# Designing a Minibinder Against an Arachis hypogaea Decarboxylase-Domain Protein

The target is the oxo-4-hydroxy-4-carboxy-5-ureidoimidazoline decarboxylase domain-containing protein from Arachis hypogaea.

Target sequence: MMREMLHWDRKYRAKFRFEFITSTETWLSQEILDEVKVRYENTFVVELDIAAREEFKLIEHGLERLWERKIINFLVVELV

Starting sequence of the binder, a 76-residue minibinder: SSFLFRERIERLFALFSSNPSLTPKAERILRLEEELISSDDEAVARKTFEELKKALREFRAAVDFSFESIVERYLQ

The structures and outcomes below were all computed by a structure prediction model, and none has been checked at the bench.

## I9W and D41E

The first variant carried two substitutions, I9W in helix 1 and D41E in a loop. Predicted affinity was lower than for the parent sequence, which was therefore kept. In the parent, I9 packed against the target's I59, and the larger, aromatic W9 still did. At position 41 both acidic residues came only marginally near the target's F74. Elsewhere, the binder's I70 lost its packing on the target's L48. These small changes do not clearly explain the result, and the two substitutions were not separated.

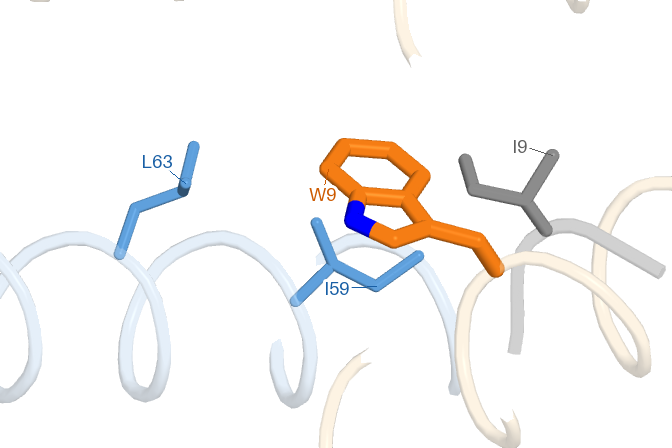
Close-up of I9W, with the old side chain in gray, the new one in orange and the target's I59 and L63 in blue. These views use one predicted model apiece and draw its polar contacts as dashes; the text goes by what most predictions agree on, which may be fewer bonds.

## F67Y

The single substitution F67Y, in helix 3, was predicted to strengthen binding, and this variant became the new parent sequence. F67 had packed on the target's V45, L48 and D49. Y67 kept all three contacts, and its side chain added a hydrogen bond to the backbone of V45. The likely reason is that tyrosine kept the aromatic ring while its hydroxyl gave a polar partner to a backbone group that phenylalanine could not satisfy.

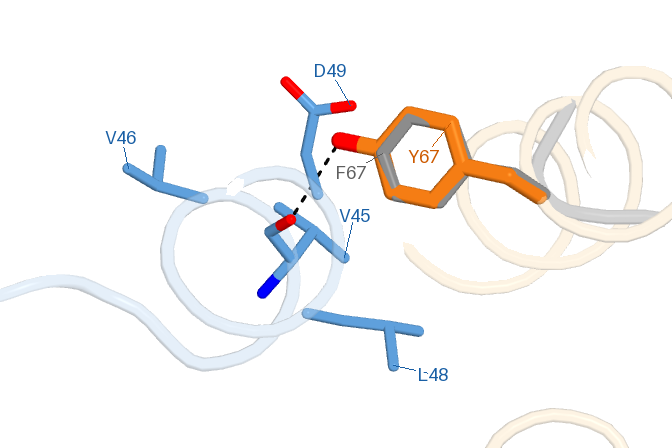
Close-up of F67Y, with the target's V45, V46, L48 and D49.

## F16H

Next came F16H, in the loop after helix 1. Predicted affinity fell, and the parent sequence with Y67 stayed in place. F16 had packed on the target's L48 and A52, whereas H16 kept only a marginal contact with A52. The binder's R8 gained a salt bridge with the target's E55, but Y74 lost its packing on V45 and the binder's D64 came close to the target's D49, a residue of like charge. Histidine is more polar than phenylalanine, which probably suits this greasy spot less well.

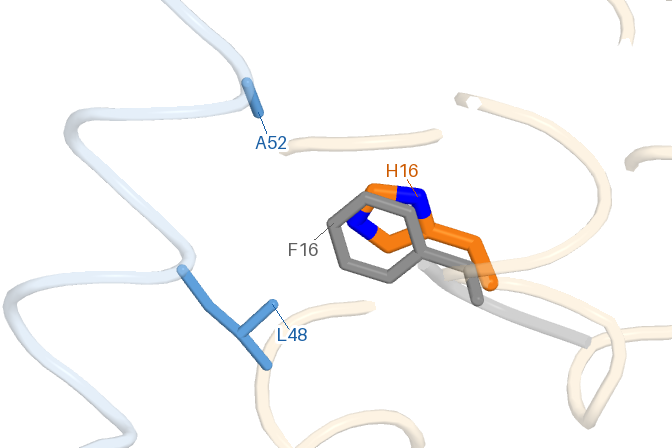
Close-up of F16H, with the target's L48 and A52.

## R6A and F16H

This variant paired R6A, in helix 1, with F16H. It too was predicted to bind less strongly than the parent sequence, which was retained. Position 6 had no steady contact with the target either as arginine or as alanine. H16 this time packed on the target's L48 but not on A52, so part of the phenylalanine's contact was again missing. The pair cannot show what R6A does by itself, though the result agrees with that of F16H alone.

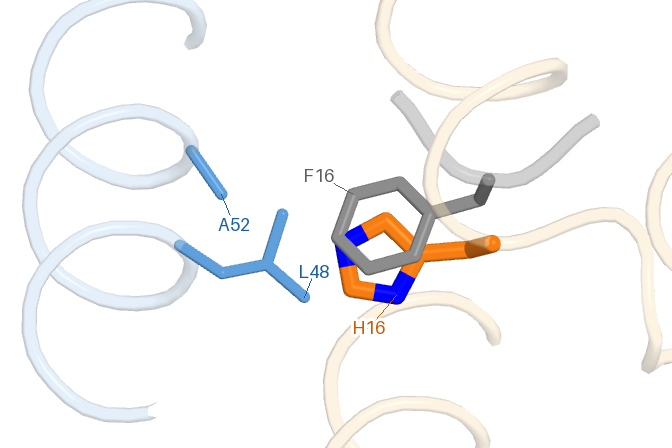
Close-up of F16H in the variant that also carried R6A, with the target's L48 and A52.

## I37S and R60I

Here I37S, in helix 2, was combined with R60I, in helix 3. The combination was predicted to weaken binding greatly, and the parent sequence was unchanged. I37 had packed on the target's L66, and S37 lost that contact while its backbone kept the hydrogen bond to K70. R60 had packed on F56 and formed a salt bridge with the target's E60, despite lying near the like-charged R53. I60 still packed on F56 but could not form the salt bridge. The variant thus lost a greasy contact and a charged one, either or both of which may have mattered; new packing by F5 and L15 evidently did not make up for the loss.

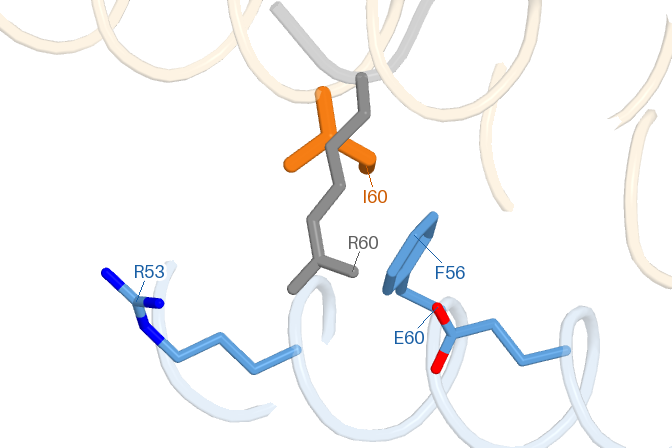
Close-up of R60I, with the target's R53, F56 and E60.

## I37V

I37V tested a gentler change at the same helix 2 position. Predicted affinity was about the same, and the parent sequence was kept. V37 retained both of isoleucine's interactions, the packing on the target's L66 and the hydrogen bond from the binder's backbone to K70. Valine is slightly smaller but just as nonpolar, which probably explains why so little changed.

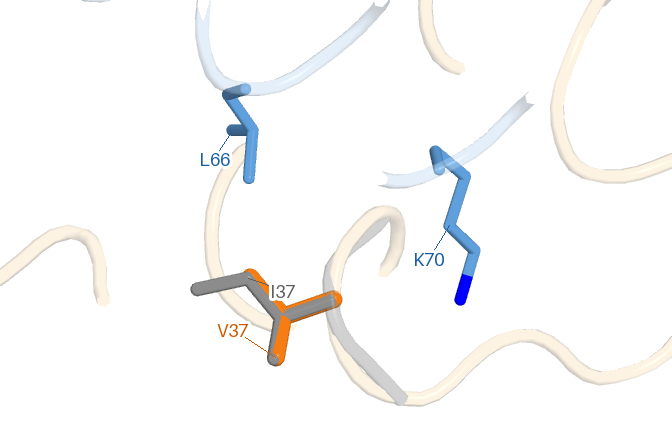
Close-up of I37V, with the target's L66 and K70.

## R8K and F13V

Two helix 1 substitutions, R8K and F13V, were made together. The variant had higher predicted affinity and became the new parent sequence, now carrying K8, V13 and Y67. K8 packed on the target's E55, L58 and I59 just as R8 had, and kept a positive charge beside the acidic E55. Position 13 had no steady target contact before or after. The one new contact was made by the binder's R11, which now also packed on the target's I21. The contacts do not say which substitution helped, so the gain belongs to the pair.

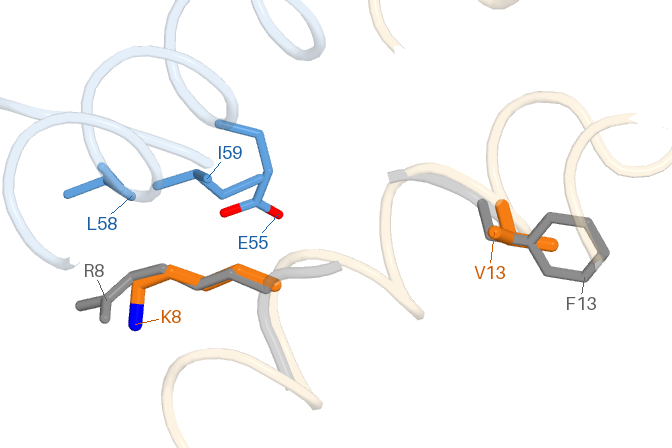
Close-up of R8K and F13V, with the target's E55, L58 and I59.

## D40R

D40R reversed a charge in the loop between helices 2 and 3. It left predicted affinity essentially unchanged, and the parent sequence stayed. D40 had only grazed the target's F74, and R40 did no more. With so little contact at stake, even a swap from negative to positive would be expected to matter little.

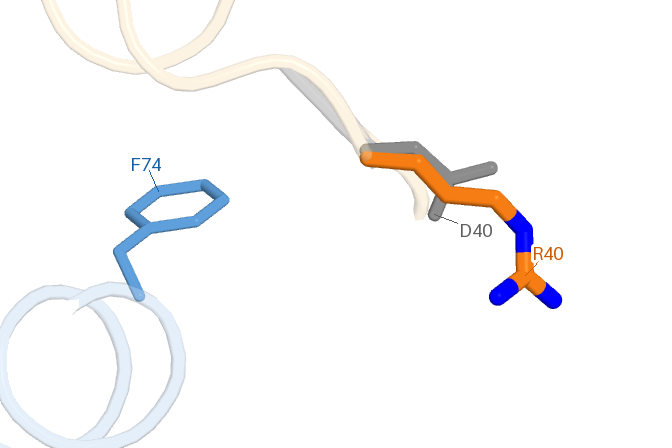
Close-up of D40R, with the target's F74.

## F3D

F3D, near the start of helix 1, replaced a large nonpolar residue with a small acidic one. There was no real difference in predicted affinity, so the parent sequence was kept. Neither F3 nor D3 had a steady contact with the target, which fits the flat result: a drastic change in chemistry has little direct effect where there is no partner to feel it.

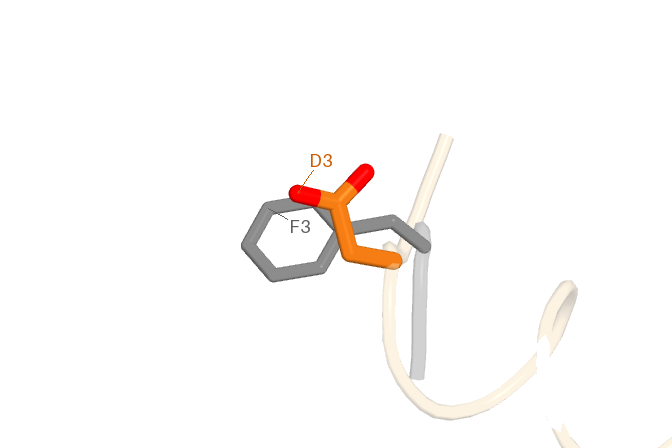
Close-up of F3D, where no target residue is close enough to be drawn.

## L12F and L36R

This variant joined L12F, in helix 1, to L36R, in helix 2. Its predicted affinity was far lower, and the parent sequence stood. L12 had packed on the target's A52, E55 and F56; L36 had packed on L66 and W67, with its backbone hydrogen-bonded to K70. For the variant, the model could not place the binder reliably, so no new contacts can be read. One plausible factor is that L36R put a positive charge into a nonpolar contact and near the target's K70, but the effect of L12F cannot be separated from it.

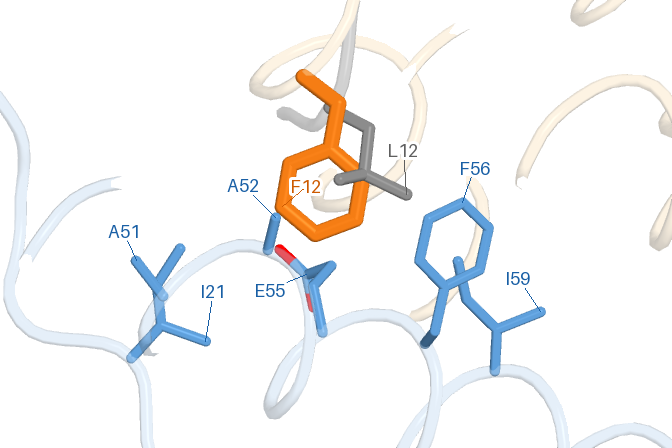
Close-up of L12F, with the variant laid onto the earlier design's pose and the target's I21, A51, A52, E55, F56 and I59.

## E42P and F49V

E42P and F49V, both in helix 3, were tried together. Predicted affinity held roughly steady, and the parent sequence was not replaced. P42 still packed on the target's F74, and the like-charge approach of E42 to the target's E78 was gone. V49 packed on W67 but lost the contact with L63 that F49 had made. Around them the packing shifted: the binder's F5 reached L63, A45 exchanged K70 for W67, and R46 let go of W67. These gains and losses may have roughly balanced.

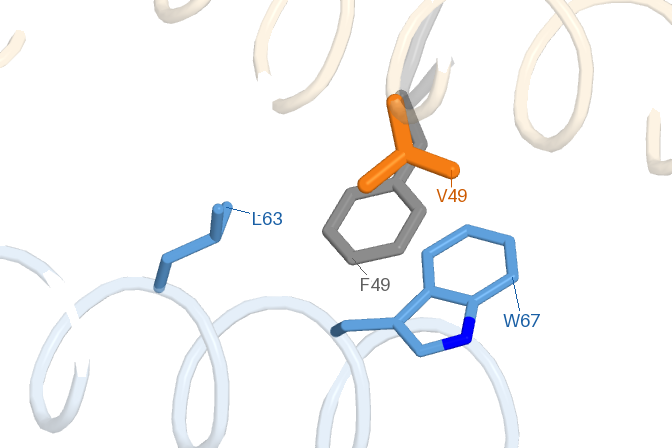
Close-up of F49V, with the target's L63 and W67.

## L36Q and R60L

L36Q, in helix 2, came with R60L, in helix 3. The variant was predicted to bind far more weakly than the parent sequence, which was kept. Q36 still packed on the target's L66, and its backbone still bonded to K70, but the contact with W67 was lost. L60 packed on F56 without the salt bridge that R60 had formed with the target's E60. The binder's R11, I37 and F59 each lost a contact as well. Swapping a nonpolar side chain for a polar one, and a charged one for a neutral one, probably cost favorable interactions at both sites, in shares that remain unknown.

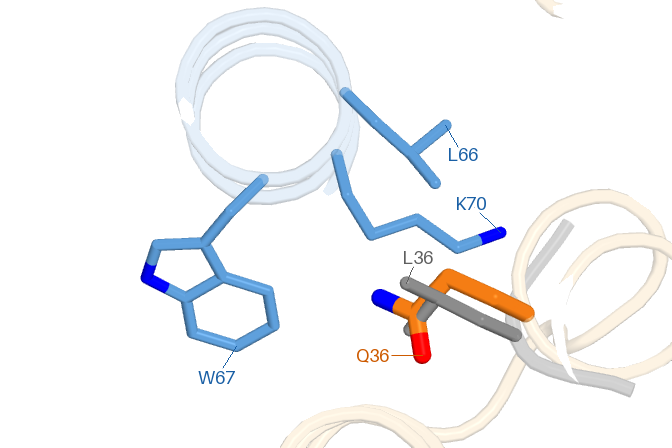
Close-up of L36Q, with the target's L66, W67 and K70.

## F49L

F49L, in helix 3, was made alone. Predicted affinity barely moved, and the parent sequence remained. L49 packed on the target's L63 and W67, as F49 had. Nearby, F5 gained L63 while L52 lost it, and A45 again exchanged K70 for W67. Leucine lacks the aromatic ring but is still large and nonpolar, which seems to be enough here.

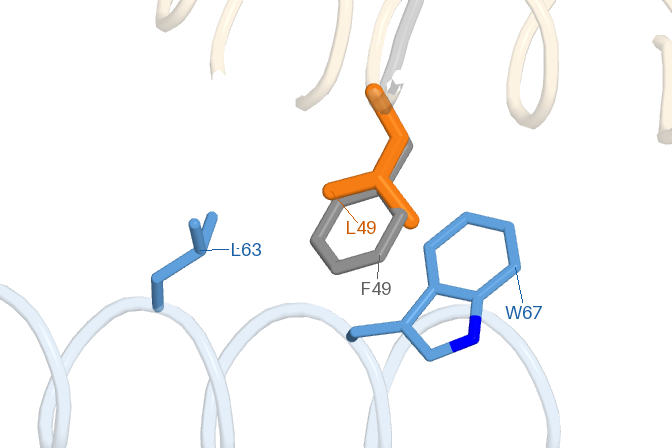
Close-up of F49L, with the target's L63 and W67.

## F5L

F5L made the same kind of exchange in helix 1. The prediction was again about level with the parent sequence, which was retained. Both F5 and L5 packed on the target's I59. A nonpolar side chain apparently serves at this position whether or not it is aromatic.

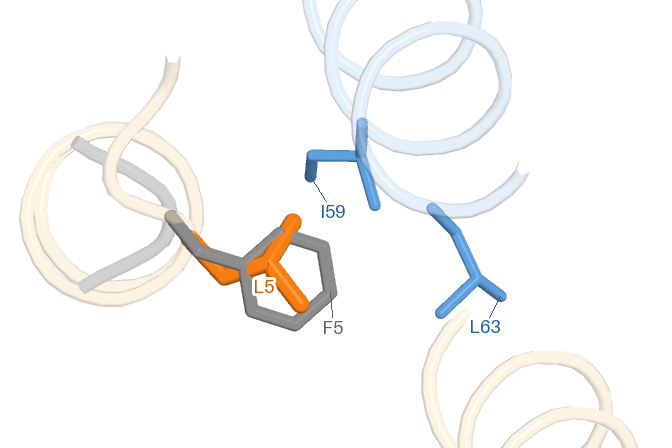
Close-up of F5L, with the target's I59 and L63.

## K8F and L12K

In this variant K8F and L12K, both in helix 1, put a ring where there had been a charge and a charge where there had been a nonpolar chain. Binding was predicted to be much weaker, and the parent sequence was kept. F8 packed on the target's E55, F56 and I59, giving up L58. K12 formed a salt bridge with E55 but lost L12's packing on A52, E55 and F56. Further off, R11 lost its packing and salt bridge with the target's E19, and I9 lost I59. The new salt bridge evidently did not repay the lost contacts, though the two substitutions cannot be judged apart.

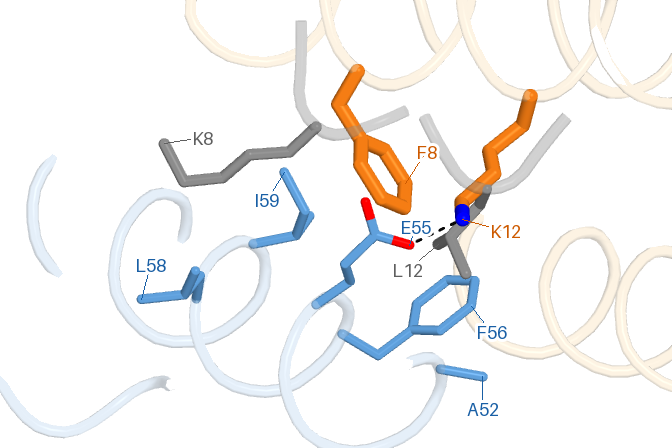
Close-up of K8F and L12K, with the target's A52, E55, F56, L58 and I59.

## K8R and L12V

K8R and L12V changed the same two positions more conservatively. Predicted affinity was about the same, and the parent sequence was unchanged. R8 packed on the target's E55, L58 and I59, as K8 had. V12 kept E55 and F56 but lost A52, as might be expected of a smaller side chain. With the positive charge and the nonpolar character both preserved, the pair was tolerated.

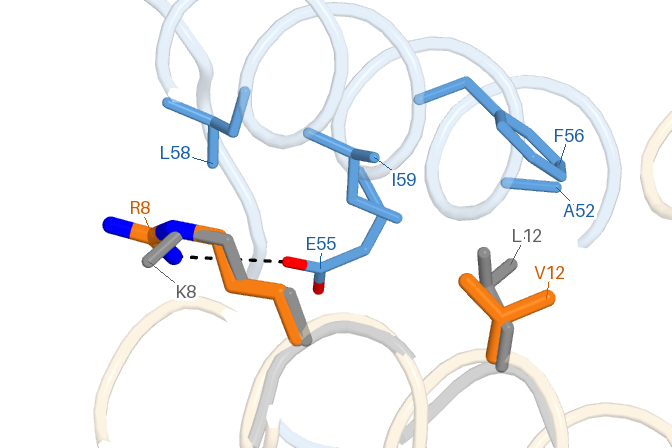
Close-up of K8R and L12V, with the target's A52, E55, F56, L58 and I59.

## E42L

E42L replaced an acidic residue in helix 3 with a nonpolar one. It was predicted to bind about as well as the parent sequence, which was kept. E42 and L42 both packed on the target's F74. Leucine also removed the like charge near the target's E78, but any relief was too small to show.

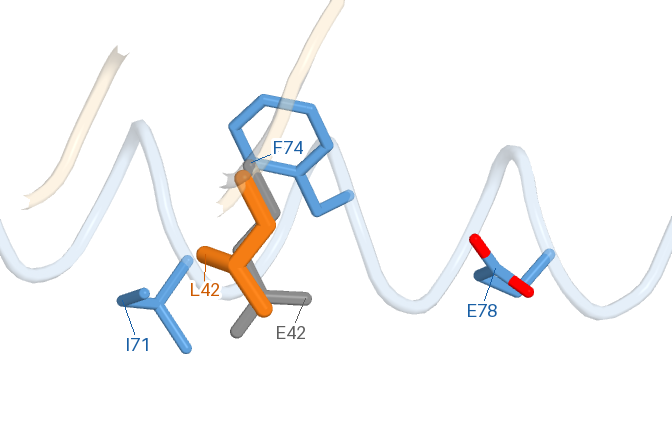
Close-up of E42L, with the target's I71, F74 and E78.

## R11Y

The last substitution was R11Y, in helix 1. Predicted affinity was again about the same, so the parent sequence stood. R11 had packed on the target's E19, I21 and E55 and formed salt bridges with both acids. Y11 kept the packing and lost the salt bridges, while its side chain made a hydrogen bond to the backbone of E19. That new bond may have offset the lost charge pairing.

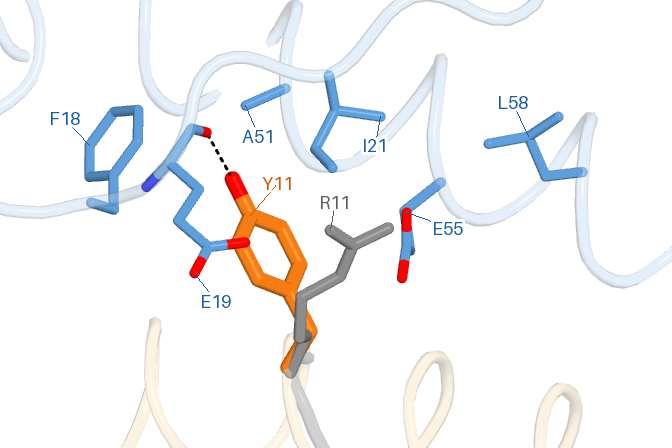
Close-up of R11Y, with the target's F18, E19, I21, A51, E55 and L58.

## The final design

The best design overall was the variant that introduced R8K and F13V on top of F67Y. It is predicted to bind better than the starting sequence.

Final sequence: SSFLFREKIERLVALFSSNPSLTPKAERILRLEEELISSDDEAVARKTFEELKKALREFRAAVDFSYESIVERYLQ

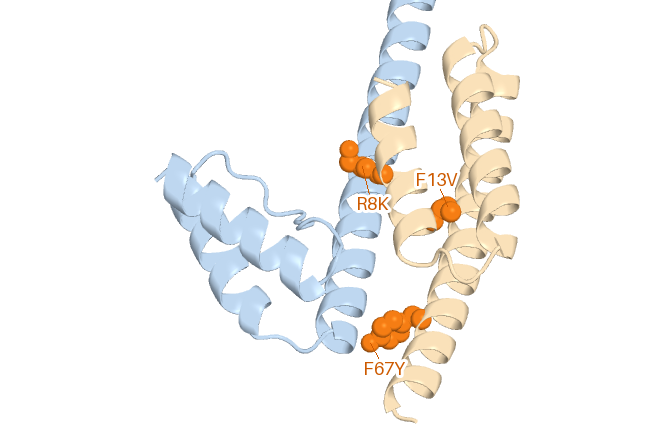
The whole final complex, with the target in pale blue, the binder in pale orange and the side chains that differ from the start as orange spheres.

## What this target wants from a binder

The predictions favor a largely nonpolar interface with a few well-placed polar groups. Position 16 wants phenylalanine against the target's L48 and A52; histidine did worse both times. Position 67 favors tyrosine, which packs on V45, L48 and D49 and also bonds to V45's backbone.

Positions 5 and 49 need nonpolar bulk, and leucine serves as well as phenylalanine. Position 37 accepts isoleucine or valine against L66. Leucine is the safe choice at 12 and 36, though valine was tolerated at 12 alongside K8R. Polar or charged residues at 12, 36 and 37 appeared only in pairs that did much worse, so they are best avoided, without certainty about each one's share.

Near the acidic E55, position 8 suits lysine or arginine. Arginine at 60 pairs with E60, and both variants that lost it fell sharply, each with a second substitution. Position 11 can use either arginine's charge or tyrosine's hydrogen bond. Positions 3 and 40, with little or no contact, and position 42, at the edge near F74, look freer to change.